# Fitting a helix to an arginine-rich surface

How can a small protein grip a surface that mixes greasy and charged chemistry? This site, on the small subunit of an actinomycete assimilatory nitrite reductase (NAD(P)H), sets the tryptophans W29 and W129 among arginines. Tryptophan rings offer nonpolar packing, while arginines are flexible, positive and costly to shield from water.

The target sequence, possibly a single domain, is: MLQVGTGELSAVRRGRSTSERLGSAVRGWFQICRYDELLPGRPVAAWLDGKQVAVVRLVDGTVHAVDNKDPFCGANVLARGITGSRGEIDVLISPMYKHAFDLRSGRCLDDGSVRVSVYDVRVREGWVWIRAGERRSSRRVAERQCDG

The 84-residue starting minibinder is: SKEYNKPLIELVFEDFLDEVDEILEEGKGELAKMQAKLEELKSDLSDLKPDSDKMLKAVEKAIDKIDGSKDIPDRLYKAYLASQ

Predicted structure:
């Protein structure tokens, strides 16, 4: 019986970059966590280049990353939310006011004028990597995202 | 360590290939855009030495003989595979 919105149950993971060598990240990639540390349907919070993101593994094994900040209240709480679906859309539901955010586009399904940022996620050699900045995806990148 | 640099080299190279695919599909300003992307890749790989040495040499060679060749992605991909 897990409770949505209890901050004490979510540890913020700290992503790694090349900054420990040169003070900047190569192309904005950060190594976040092991893939097998993510439980399907159980979001976690992580630091990504000075901001918090919510990282979500879905039942199909894909990993998604969105802002952890709920734009309606300004608090970093989306990783305390609940995963779900609205039709065929995988969503993350905020614990604050129950707004549903599309994990692929970042759009709020309850208010089409609002969205959160979505980040590129890759799994390589059992590690989850997330790129800071706006999402970019391609056919080659999609084919190389696999289970860790 | 290698557990960090190896996947990062792969991610960096994949990003480069995506950008080059866009350049080749557009077909306009291909030479100048390709050179700019090769210089970006060179800089990124320099940060990942020595694990990136083989790819870096291939990138430097491509920069030295840039002629708008569409085979640059293939040549660099082969160098990437050889560095595995």
């Amino acid at each position: 019986m897990l409770q949505v919105g209890t901050g004490e149950l979510s540890a913020v993971r700290r992503g790694r970059s090349t900054s420990e060598r040169l003070g900047s990240a190569v192309r904005g990639w950060f190594q976040i966590c092991r893939y097998d540390e993510l439980l399907p349907g159980r979001p976690v919070a992580a630091w990504l280049d000075g901001k918090q993101v919510a990282v979500v593994r879905l039942v199909d094994g894909t990993v998604h990353a969105v802002d952890n900040k709920d734009p309606f209240c300004g608090a970093n709480v989306l990783a305390r939310g609940i995963t779900g679906s609205r039709g065929e859309i995988d969503v993350l539901i905020s614990p604050m006011y129950k707004h549903a955010f599309d994990l692929r586009s970042g759009r709020c399904l309850d208010d089409g004028s609002v969205r959160v940022s979505v980040y590129d996620v890759r799994v390589r050699e059992g590690w989850v990597w997330i790129r800071a900045g706006e999402r970019r995806s391609s056919r080659r990148v999609a084919e190389r995202q696999c289970d860790g | 360590s290698k557990e960090y640099n190896k996947p990062l080299i792969e991610l960096v190279f994949e990003d480069f290939l995506d950008e080059v695919d866009e350049i080749l599909e557009e077909g306009k300003g291909e030479l100048a855009k390709m050179q700019a992307k090769l210089e970006e890749l060179k800089s990124d790989l320099s940060d990942l030495k020595p694990d990136s040495d083989k790819m870096l040499k291939a990138v430097e060679k491509a920069i030295d003989k840039i002629d708008g060749s569409k085979d640059i992605p293939d040549r660099l991909y082969k160098a990437y595979l050889a560095s595995q």

All structures and effects here are computed predictions, with no experiment to confirm them. Each variant is compared with the parent, the best design up to that point.

## The charged contacts and the tip of the first helix

Binder E10 forms a salt bridge with target R124, D44 lies against target V26 and pairs with R27, and S43 makes no lasting contact. What does E10R/S43N/D44E do? It is predicted to be harmful. E44 keeps its salt bridge and R10 finds target D147, but R10 also sits near target R124. Turning attraction into repulsion is the likeliest cost.

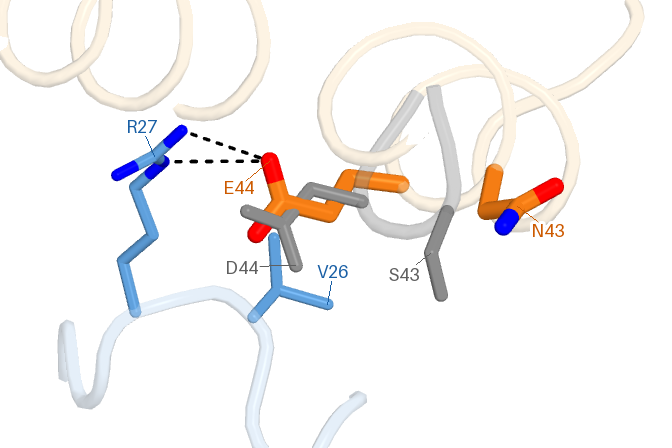
D44E and S43N are shown with target V26 and R27, with old side chains gray, new ones orange and target residues blue. Each close-up shows one of several predicted models, with close polar atoms joined by dashes; the description keeps to bonds found in a majority of the models.

How about Y4F/K6R? Binder K6 has no regular partner, while Y4 touches target R16, S17, T18, Q31 and W129, hydrogen bonding to the backbone of S17 and T18. The variant is a poorer predicted binder. R6 pairs with target E125, but F4 touches only target R21, so the lost packing may outweigh the new bridge.

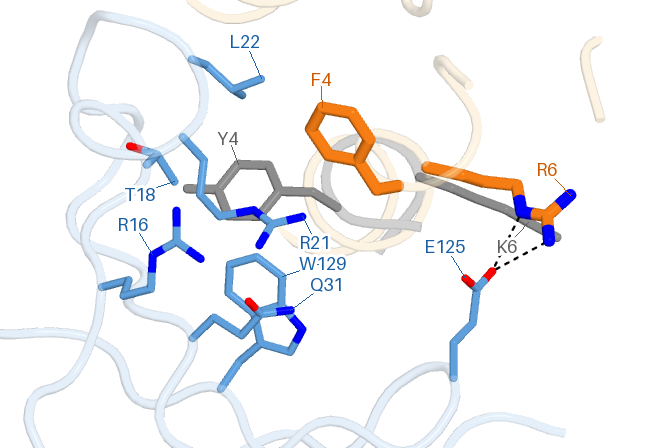
Y4F and K6R appear with target residues including T18, R21, Q31, E125 and W129.

Can E10L/D18K stand in for two binder acids, one paired with target R124 and the other hydrogen bonded to target S138? The variant is far less likely to bind, by the model, which cannot place it reliably. Removing two negative charges and adding a positive one plausibly clashes with the surrounding arginines.

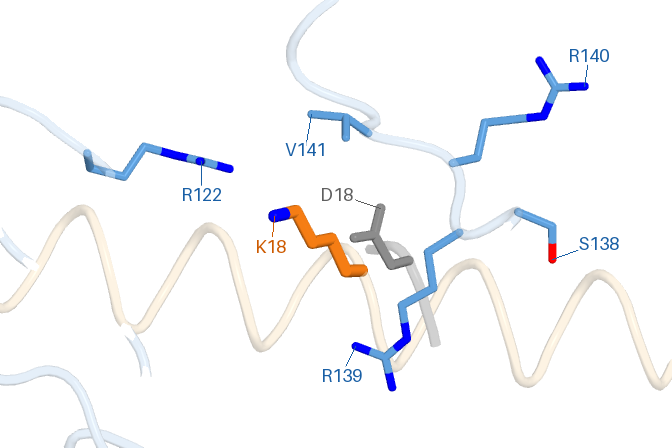
D18K is shown near target R122, S138, R139, R140 and V141.

Binder E19, next to that S138 contact, bridges target R27 and R136. What follows from D18R/E19R? It is expected to hurt badly. No dependable arrangement emerges, probably because arginines now face arginines.

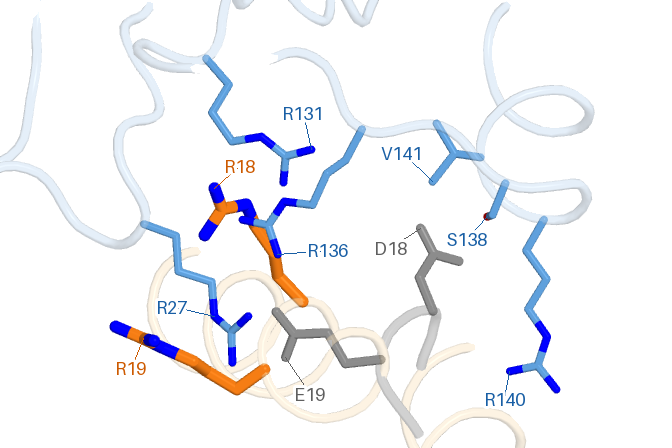
D18R/E19R, laid onto the parent's pose, appears with target R27, R131, R136, S138 and R140.

## The contacts around the tryptophans

Binder L11 nestles among target W29, R122, R124 and W129. What happens when L11F/E19Q enlarges it and neutralizes the partner of target R27 and R136? The result is expected to be a much weaker binder, with an uncertain position on the target. The ring may be too bulky, the charge may be missed, or both.

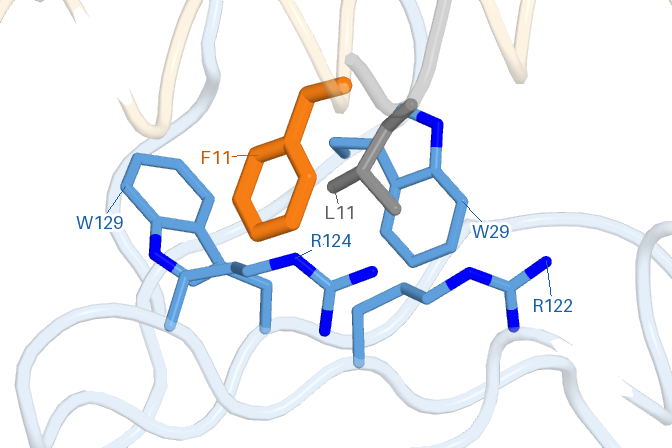
L11F is shown with target W29, R122, R124 and W129.

Binder Y4 and L11 both rest on target W129, so what comes of Y4G/L11P? It is predicted to be very harmful, and no convincing complex forms. Glycine has no side chain to pack and proline interrupts a helix's backbone hydrogen bonds, so both contacts and shape could suffer.

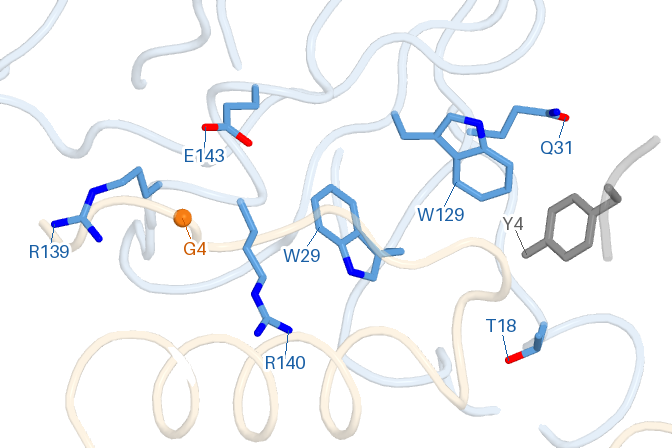
Y4G, laid onto the parent's pose, appears with target residues including T18, W29, Q31 and W129.

What about L11M/V12I, which keeps both positions nonpolar? Binder L11 spans the tryptophans and two arginines, and V12 touches target V26 and R27. This is a far poorer predicted binder. M11 loses target R124, I12 only grazes target V26, and binder D15 stops packing against target R27. The patch seems sensitive to shape, though these small shifts hardly account for so large a drop.

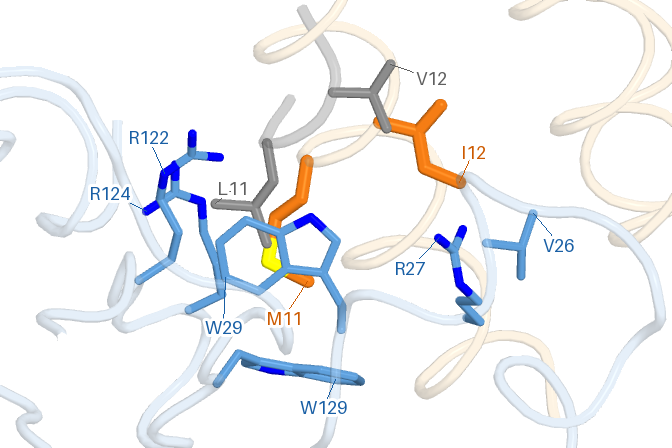
L11M and V12I are shown with target V26, R27, W29, R122, R124 and W129.

Binder P7 touches target W129, and D47, in a loop, touches target L22. How does P7Q/D47K fare? It is expected to help, and the variant becomes the parent. Q7 hydrogen bonds to target W129 and packs against it, R124 and E125, while K47 rests on target V26. Binder D18 also gains a salt bridge to target R144. A longer reach at position 7 could explain the gain, but neither replacement is tested alone.

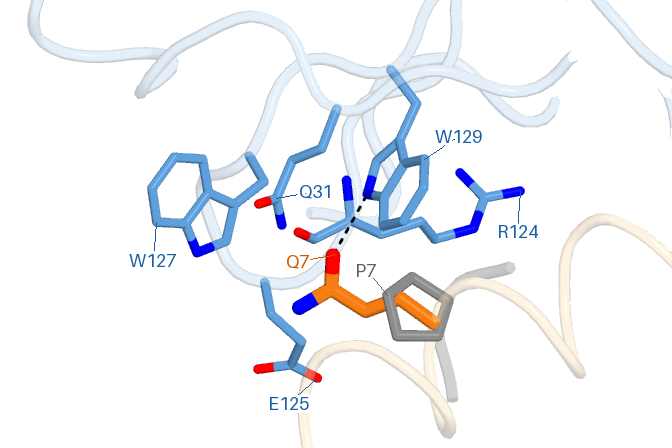
P7Q is shown with target Q31, R124, E125, W127 and W129.

## The flanks of the interface

Binder D15 hydrogen bonds to target W29 and pairs with R131, E10 pairs with target R124, and E25 has no consistent contact. What does E10M/D15Y/E25L bring? The variant is much less likely to bind, by the model, and has no trustworthy placement. Added nonpolar surface apparently cannot make up for three acids and two salt bridges.

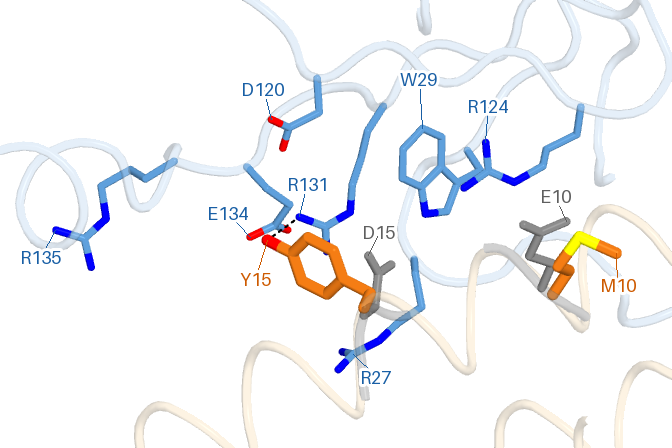
D15Y and E10M appear with target residues including R27, W29, R124 and R131.

None of the binder's K6, I23 and L31 holds a steady contact, so what is the effect of K6R/I23V/L31K? It is predicted to be helpful, and all three replacements join the parent. R6 pairs with target E125, binder E3 is no longer close to that acid, and V23 and K31 stay off the target. Binder Y4 loses its backbone hydrogen bonds, suggesting they are dispensable. The new bridge may contribute, though it also forms in Y4F/K6R, which fares worse.

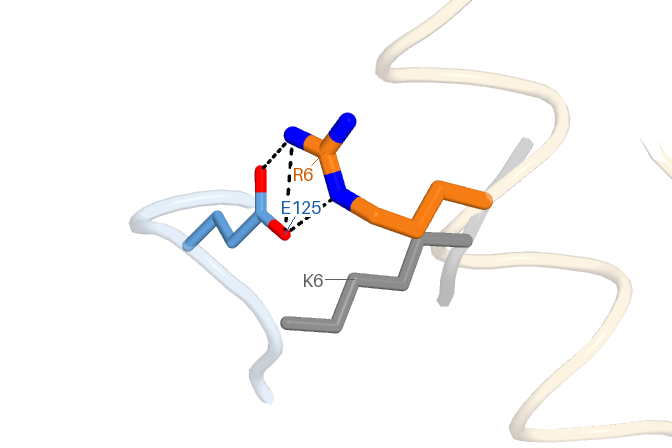
K6R is shown with target E125.

Binder Y4 now touches target R21, Q31 and W129, while E19 and D44 both pair with target R27. Where does Y4M/E19Y/D44R lead? It is expected to hurt greatly. The binder shifts, M4 retains only target W129, Y19 just brushes target R136, and R44 sits near target R27. Trading two attractions for a repulsion, along with reduced packing, is a likely cause.

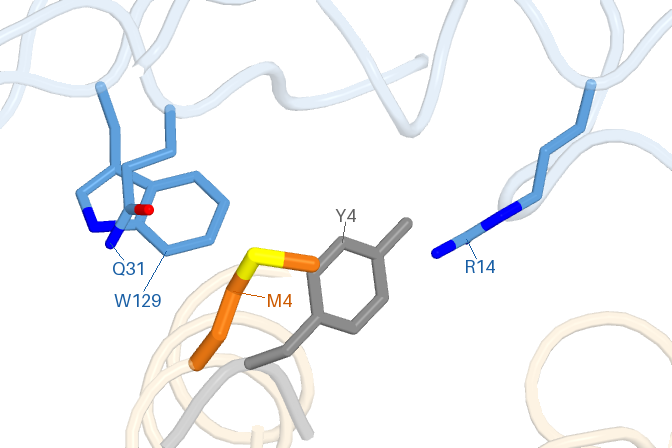
Y4M appears with target R14, Q31 and W129, with the parent laid onto the new pose.

What if Y4Q/L41W swaps that same tyrosine and enlarges a leucine that scarcely reaches target R27? The variant is expected to be a weaker binder. Q4 hydrogen bonds to target Q31 but gives up R21 and W129, and W41 adds no real contact. One hydrogen bond seems a poor trade for broad packing.

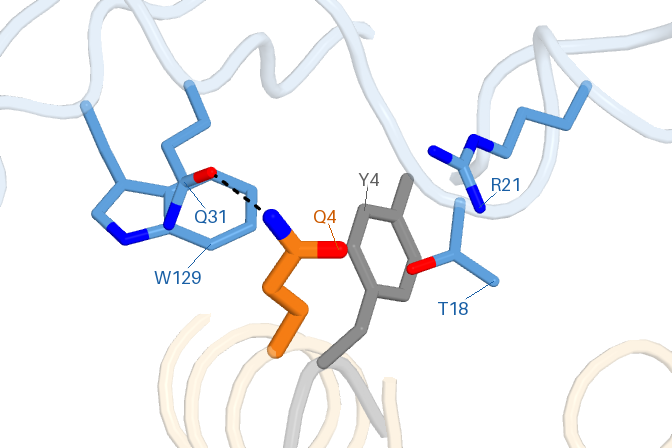
Y4Q is shown with target T18, R21, Q31 and W129.

## The face of the first helix

Binder L8 lies against target V26, W29 and W129, V12 against target V26 and R27, and D18 pairs with target R144. What does L8T/V12A/D18N do? It yields a much poorer predicted binder. T8 touches target T18 and V26 but neither tryptophan, A12 makes only a backbone hydrogen bond with target R27, and N18 exchanges its bridge for contact with target V141. Lost packing and lost charge probably compound.

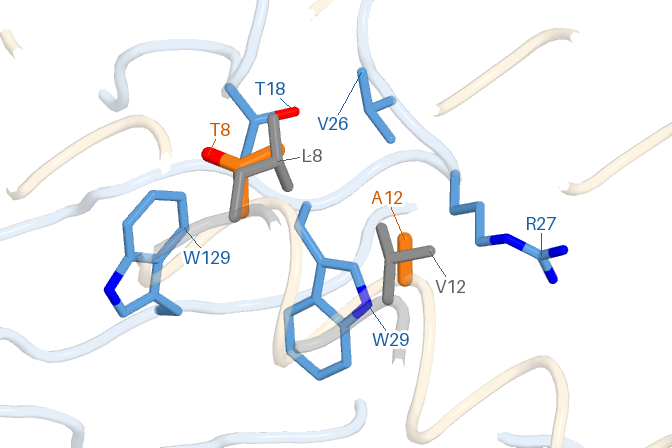
L8T and V12A appear with target T18, V26, R27, W29 and W129.

Binder Q7 packs against target R124, E125 and W129, hydrogen bonding to the latter two, while G29 sits off the interface. How does Q7I/G29N compare? It is predicted to be harmless but no real gain, so the parent stays. I7 touches the same three residues without hydrogen bonds, suggesting that filling this space matters more than polarity.

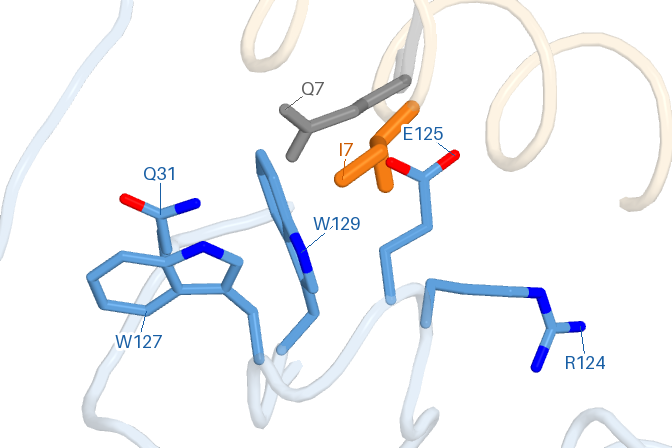
Q7I is shown with target Q31, R124, E125, W127 and W129.

And L8I/E19K, which alters the leucine on the target's tryptophans and an acid paired with target R27? The variant is far less likely to bind, by the model, which settles on no clear complex. Lysine would be expected to repel that arginine, and isoleucine's branching may also fit poorly.

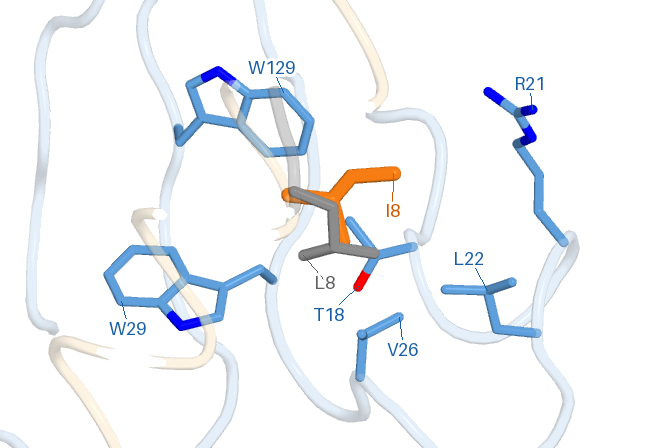
L8I appears with target T18, R21, L22, V26, W29 and W129.

## The binder's body and the central patch

Neither binder D53, in the third helix, nor I66, in a loop, keeps contact with the target. What comes of D53E/I66F? It gives a better predicted binder, which becomes the parent. Both new residues remain off the interface. Binder D21 gains a bridge to target R140 and a few packing contacts with target V26 and R27 disappear, but the contacts do not clearly explain the improvement.

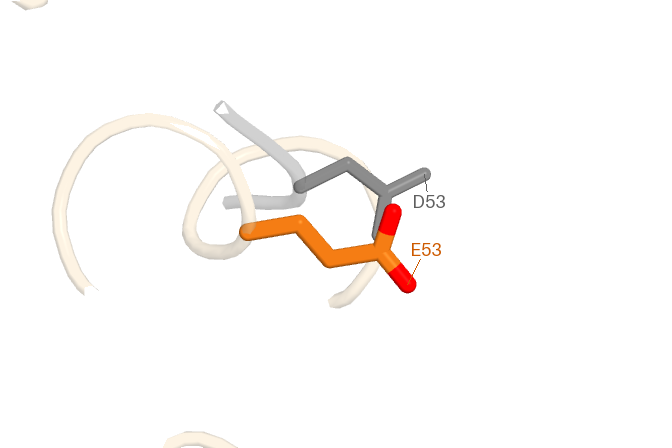
D53E is shown with no target residue close enough to draw.

Binder D15 still engages target W29 and R131, and L41 skims target R27. How does D15W/L41Y do? It is predicted to be severely harmful. Y41 packs against and hydrogen bonds to target R27, while W15 touches target D120 and R131 without the aspartate's hydrogen bond or salt bridge. Those polar links appear to be worth more than added bulk.

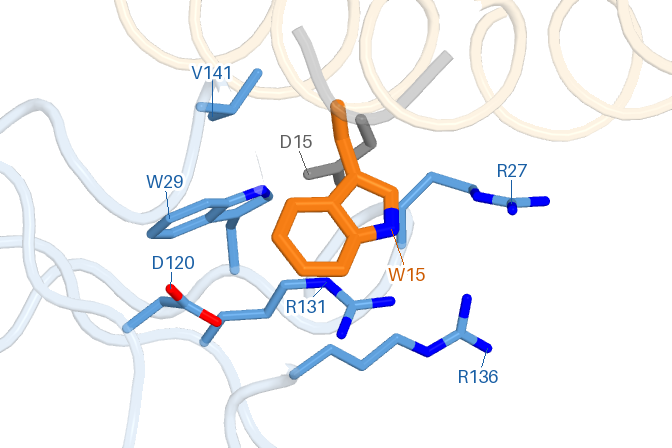
D15W appears with target residues including W29, D120 and R131.

Binder L8 covers target V26 and both tryptophans, V12 meets target V26 and R27, and L45 grazes target V26. What is the effect of L8F/V12E/L45A? The variant is expected to be a far weaker binder. F8 and E12 contact only target T18, A45 has no regular partner, and binder E10 loses its bridge to target R124. Even at this positive site, an acid seems unable to compensate for lost nonpolar packing.

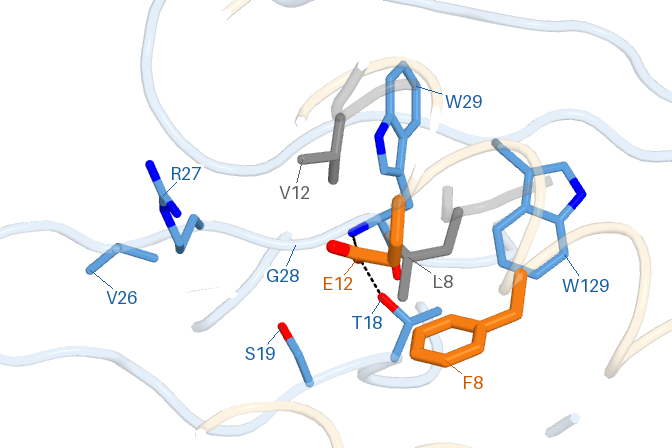
L8F and V12E are shown with target residues including T18, V26, R27, W29 and W129.

## What this target asks of a binder

The best design carries K6R/P7Q/I23V/L31K/D47K/D53E/I66F. It is a far better predicted binder than the start, and its interface is modelled with confidence.

Its sequence is: SKEYNRQLIELVFEDFLDEVDEVLEEGKGEKAKMQAKLEELKSDLSKLKPDSEKMLKAVEKAIDKFDGSKDIPDRLYKAYLASQ

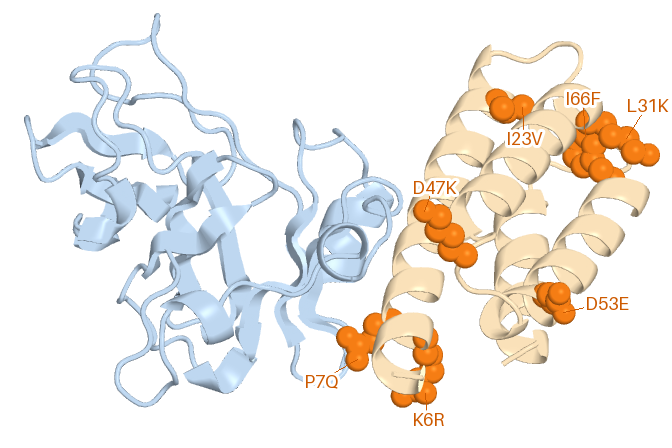
The final complex shows the target in pale blue and the binder in pale orange, with side chains that differ from the start as orange spheres.

The predictions favor a helix with a closely fitted nonpolar center: binder L8 and L11 on target W29 and W129, V12 on target V26 and R27, and Y4 spread over target R16, R21, Q31 and W129. Position 7 accepts glutamine or isoleucine against target R124, E125 and W129.

Around that center they favor acids. Binder E10 and E14 meet target R124, E14 and D18 meet target R144, D15 meets target R131 and W29, E19 and D44 meet target R27, and D21 meets target R140. Binder R6 supplies a positive charge opposite target E125.

They disfavor neutralizing or reversing the arginine-facing acids, reshaping positions 8, 11 and 12, replacing Y4, and putting proline mid-helix. Because every variant combines replacements, these patterns are firmer than the verdict on any single residue.